Design review of a minibinder against an IS200-like transposase

The starting design is a 75-residue, three-helix minibinder that sets its first two helices against an IS200-like transposase from Roseivirga, possibly one domain of the full protein. All structures here are computer models, and the effects on binding are predictions drawn from them, not measurements.

Target sequence: MDMRKIYFFTCTIKDWIPLLGDDSRKQILIDSMTFLEKEGKLKIYAFVIMPNHFHAVLEMLEYNGKESPIASFKKYTSRMLIKSIKSDSLLKRFKVNEKDRAYRIWKEKSRAVEMYTPDVVFQKLDYIHHNPVTGKWNLADDYLGYPFSSASFYQTLEDPFGFLSHIKDRV

Starting binder: LYYSEEDIEMMKEAVEDLQEKIKTTPPEDIQNVLDRVKLILDDLKATPTLDPERKEKLIQDIEKFIAIVEKKLAQ

Modelled complex:
Amino acid sequence: MDMRKIYFFTCTIKDWIPLLGDDSRKQILIDSMTFLEKEGKLKIYAFVIMPNHFHAVLEMLEYNGKESPIASFKKYTSRMLIKSIKSDSLLKRFKVNEKDRAYRIWKEKSRAVEMYTPDVVFQKLDYIHHNPVTGKWNLADDYLGYPFSSASFYQTLEDPFGFLSHIKDRV
Amino acid sequence: LYYSEEDIEMMKEAVEDLQEKIKTTPPEDIQNVLDRVKLILDDLKATPTLDPERKEKLIQDIEKFIAIVEKKLAQ
């Protein structure tokens, strides 16, 4: 991923486990985005936190030391999510035999797709915002009512998270 | 109705990871891994697509894998 480009970004919880079904765990992701935006490292134009994955439309602005803002996000959220797991049987599901870690929260390879045109960006915003009510998901009665997404910001221009930037100011 | 091609790719990749994991999974833990594959298969079946032939092929491949593993567990 390159600085100052707009990406559609996806992180998936290892083995499709719905670890983020707990709202306090969703807040860990929000806290990381808030910190990185406040530090001027990351701009976030849209997001959704699903029970087993996370999508964002975002732009990295500068390195957080020698580490990219996305690497910082994954590192912090992984550490706090591991700490949040009190069940030994649940924690065992994340245990790995890897050289540099005992546990893996996020699937090893995240997906990042650079977006070159406003039409593609708007398509991804629609996908992100409707994910909670699409397919087998029934997380809200309508997509504007799902609390852990940017959908309501694009309707009301009110940002309850404090870290969103409107995509139309960038594209 | 929104189509979820991104979700289908995520589910496909998650199944591939579990298929690789099962090769080194102790016999007493294989059913837990297989149960996870079955849950992903259910999610995949519920996911709308612009390419129903591709989705059906993926479903059939996963169902064949499940059957093979279940047959080995019965031996």

Binder helix 1 lays M10, M11 and A14 against target W16, which I40 and D43 meet from helix 2. Binder E6, E13, D17 and K21 form salt bridges with target K124, R111, K107 and D15, respectively. The binder's N-terminal loop lies by target H130 and T134. Each variant carries one binder edit and is compared with the incumbent, the best design so far.

R36H, in helix 2, is predicted to destabilize the complex severely. The arginine rests against target D15, near the positive R93. Histidine removes that apparent charge conflict, hydrogen bonds to R93 and the D15 backbone, and touches target I17. The contacts look favorable and do not explain the loss.

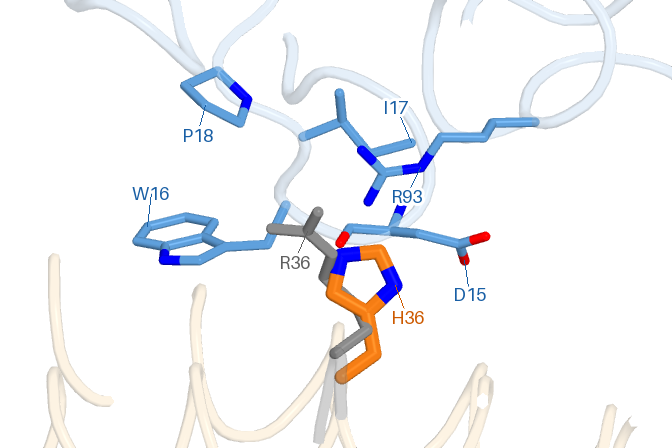
R36H beside target D15, W16, I17 and R93, with the old side chain in gray, the new one in orange and target residues in blue. Here and below, any dashes link polar atoms that lie close in one sampled model; only those that persist from model to model count as bonds in the text.

A14I, in helix 1, gives what is expected to be a much weaker binder. Isoleucine keeps the alanine's contact with target W16 and also reaches K107, but the binder moves, taking its Y2 away from target H130 and its E6 away from F8. There is probably too little room for a branched side chain.

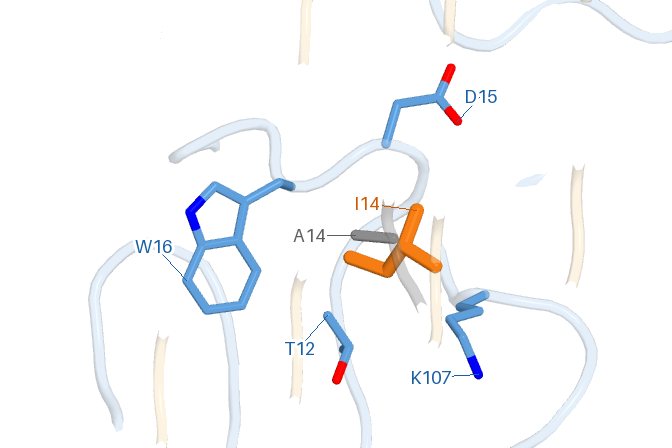
A14I among target T12, D15, W16 and K107.

With L18V, predicted affinity decreases sharply. The leucine lies against target D15 from helix 1, while the valine variant cannot be placed reliably on the target. Valine's shorter reach and lower helix propensity are both possible causes.

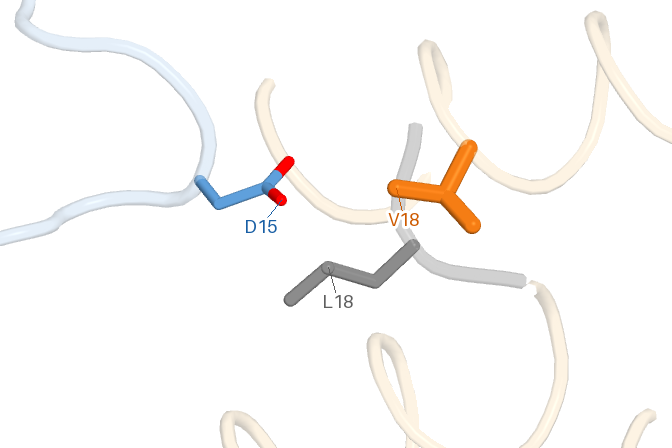
L18V near target D15.

N32D, in helix 2, is predicted to stabilize the complex. The asparagine has no consistent partner, and the aspartate only grazes target R93. Binder R36 gains contact with target I17, while Y2 loses its hydrogen bond to H130. A negative charge near target R93 and binder R36 may ease their repulsion. N32D is carried forward.

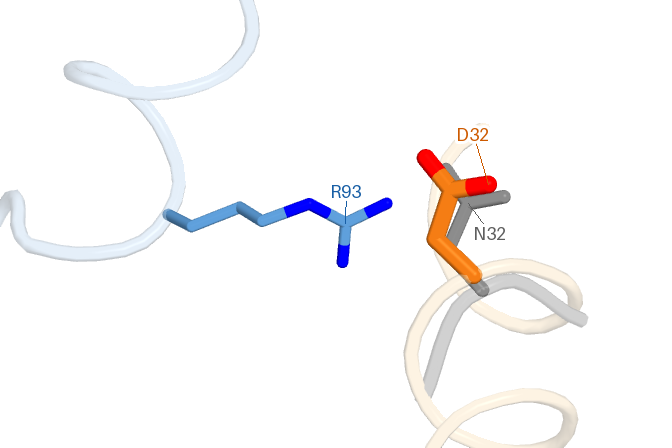
N32D near target R93.

L39E makes the modelled interaction much weaker. Neither side chain at this helix 2 position holds a contact with the target, though binder R36 trades its contact with target I17 for one with W16. The effect is likely indirect, perhaps because a charge replaces a leucine that supports the helical bundle.

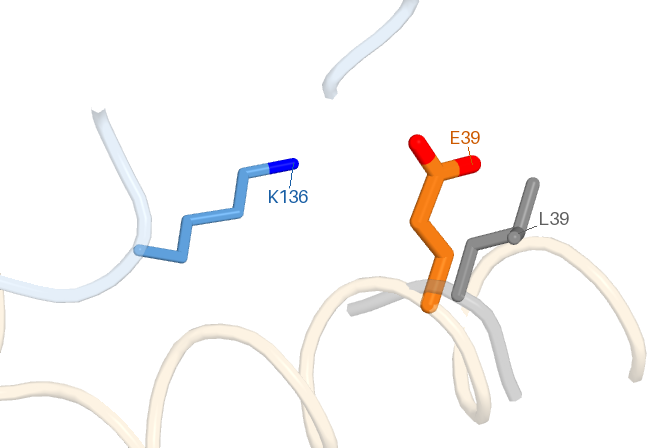
L39E with target K136.

With S4L, in the N-terminal loop, predicted affinity increases. Serine only brushes target Y127 and T134, whereas leucine settles against both and against N131. Binder Y2 regains its hydrogen bond to target H130, and E6 and D7 add hydrogen bonds to Y127 and H53, respectively. The larger nonpolar side chain seems to fill this patch and steady its neighbors. The incumbent now carries S4L/N32D.

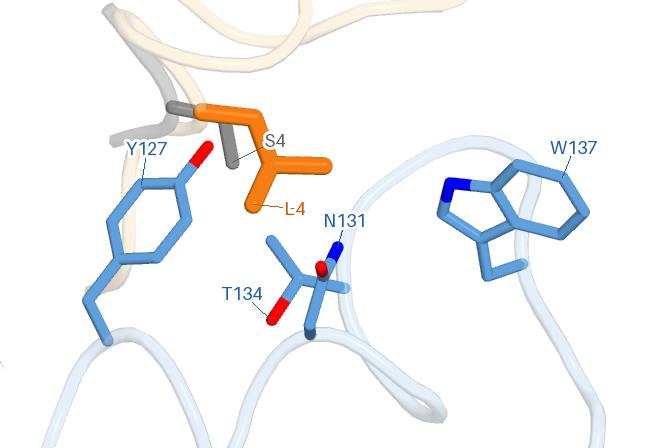
S4L among target Y127, N131, T134 and W137.

L39E, tried on this new incumbent, is expected to be a far weaker binder. Position 39 still has no regular partner on the target, yet the distant binder Y2 lets go of target H130 and T134. A loss in both backgrounds fits a structural role for the leucine, though the contacts do not establish one.

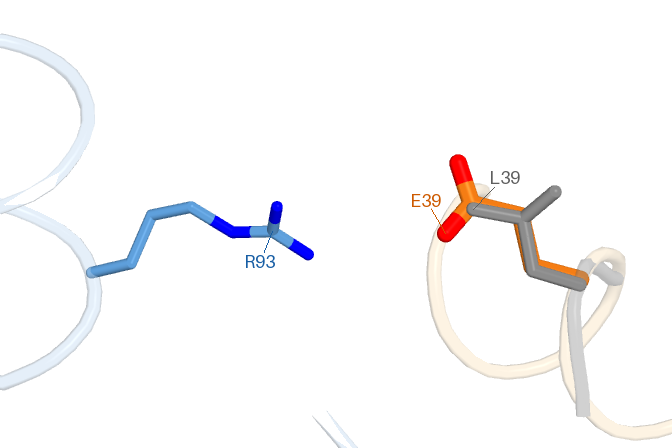
L39E with target R93.

D61E leaves predicted affinity essentially unchanged. This helix 3 position is away from the target, and the edit preserves its charge. Binder A46 loses contact with target K136 at no evident cost. The incumbent keeps D61.

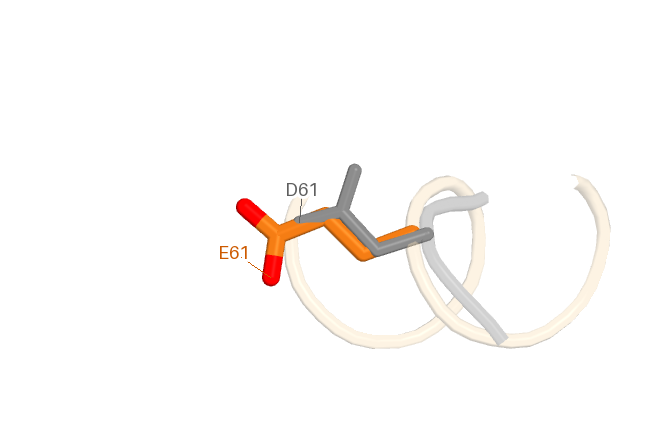
D61E, with no target residue near enough to draw.

For R36S, the modelled interaction gets weaker. In the incumbent, the arginine lies along target D15 and I17 and hydrogen bonds to the W16 backbone. Serine keeps D15 and bonds to its backbone and to R93, but gives up the I17 and W16 contacts, while binder L4 leaves target Y127. Histidine and serine both bond to R93 and both fare worse, suggesting that arginine's reach or charge outweighs the nearby repulsion.

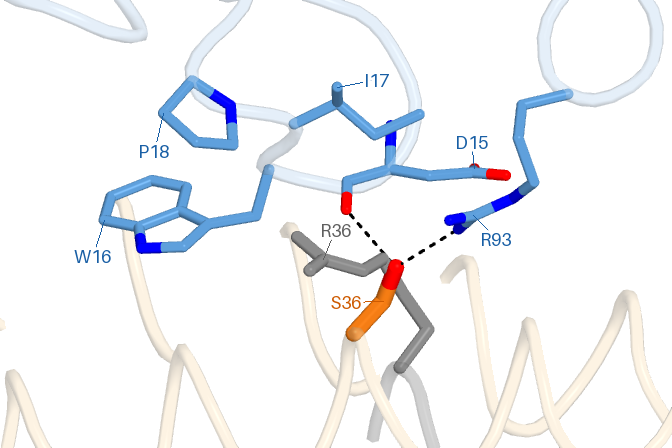
R36S beside target D15, W16, I17 and R93.

D17Y is predicted to destabilize the complex greatly. The helix 1 aspartate forms a salt bridge with target K107, which a neutral tyrosine cannot do. No dependable binding arrangement emerges for the variant, so any blame on lost charge or added bulk is tentative.

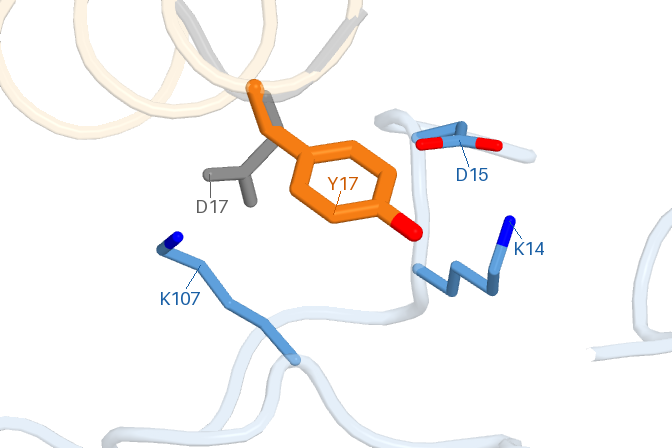
D17Y laid onto the earlier design's pose, near target K14, D15 and K107.

Predicted affinity falls steeply with Y2T. The tyrosine lies against target H130 and T134 and hydrogen bonds to H130, while threonine manages only a glancing contact with Q123. Binder L4 also loses target Y127 and N131. The aromatic ring probably anchors the loop so that L4 can sit in place.

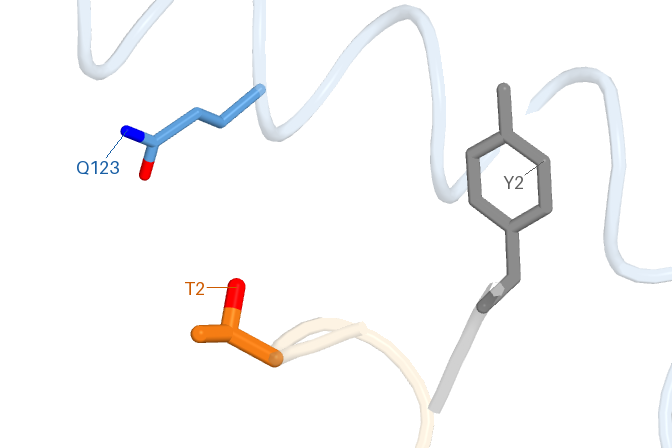
Y2T near target Q123, with the old binder laid onto the new pose.

D17E makes the modelled interaction far weaker. Glutamate keeps the salt bridge with target K107, but its extra methylene brings the negative charge near target D15, and binder R36 loses I17. Taken with D17Y, this suggests that the site needs a short side chain and that the matching charge alone is insufficient.

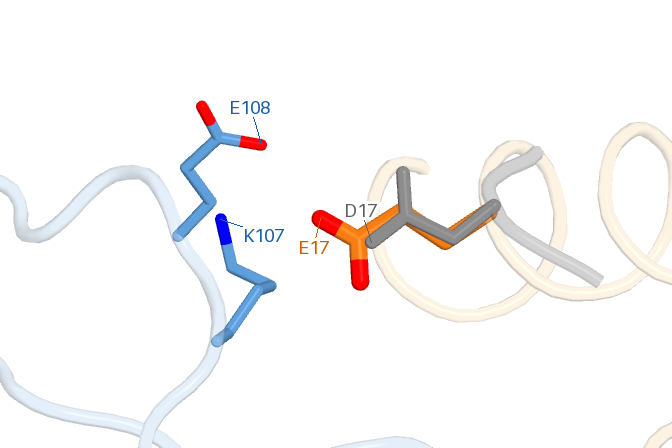
D17E beside target K107 and E108.

E6N, early in helix 1, is expected to yield a much weaker binder. The glutamate contacts target F8 and Y127 and forms salt bridges with R111 and K124. The shorter, neutral asparagine retains only Y127, and binder L4 comes away from its patch. Both length and charge plausibly matter between these two basic residues.

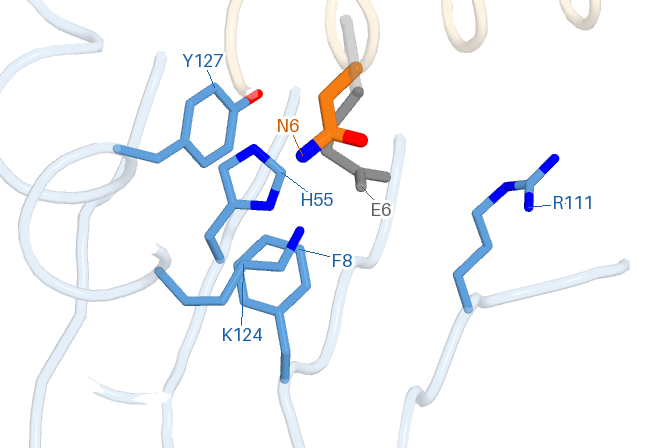
E6N among target F8, H55, R111, K124 and Y127.

With M11W, the complex is predicted to be far less stable. Both side chains touch target W16 from helix 1, but tryptophan repositions the binder. Binder D32 gains a salt bridge with target R93, while Y2 loses its hydrogen bond to H130 and L4 loses Y127 and N131. The rigid ring is probably too large for a space that flexible methionine fits.

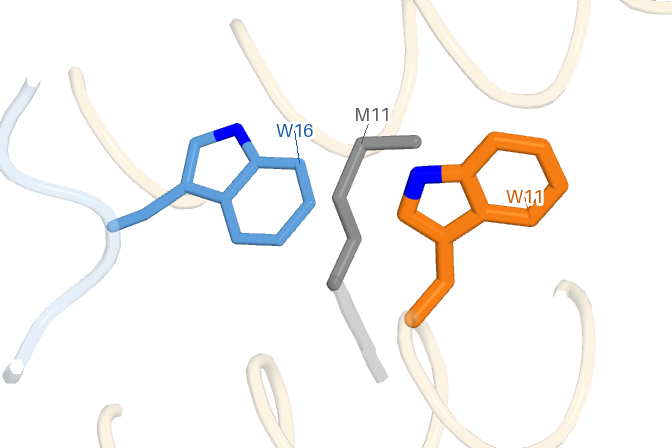
M11W against target W16.

P48L brings a large decrease in predicted affinity. The proline, in the loop after helix 2, rests on target G135, and leucine finds no lasting contact in its place. Binder Y2 and L4 lose contacts too. Proline may hold the loop in a shape that suits this edge of the site. The incumbent stands.

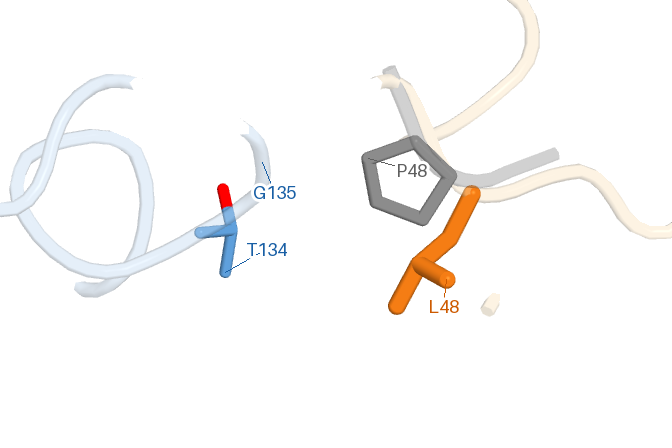
P48L near target T134 and G135.

The best design overall is S4L/N32D. It has a confidently modelled interface and is expected to be a much stronger binder than the starting design.

Final binder: LYYLEEDIEMMKEAVEDLQEKIKTTPPEDIQDVLDRVKLILDDLKATPTLDPERKEKLIQDIEKFIAIVEKKLAQ

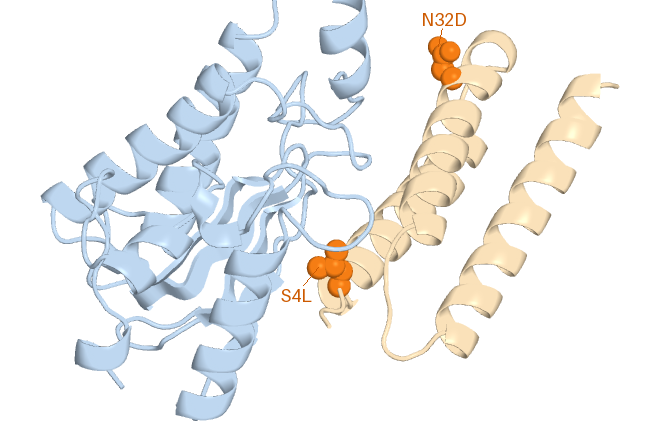
The final complex, with the target in pale blue, the binder in pale orange and the side chains that differ from the start as orange spheres.

The predictions favor a close fit around target W16, with a flexible M11 and a small A14. Binder D7, M10, I40 and D43 also contact W16 but were not varied. On the target patch formed by Y127, H130, N131 and T134, they favor an aromatic Y2 and a nonpolar L4, with P48 against nearby G135. The target's basic residues call for acids of the proper length: glutamate at binder position 6 for R111 and K124, and aspartate at 17 for K107 and at 32 near R93. Binder L18 and R36 are best kept beside target D15, as is L39 despite its lack of direct contact. The models argue against adding bulk at 11, 14 or 17, shortening 2, 6, 18 or 36, and trusting a new hydrogen bond or salt bridge without checking what the rest of the interface loses.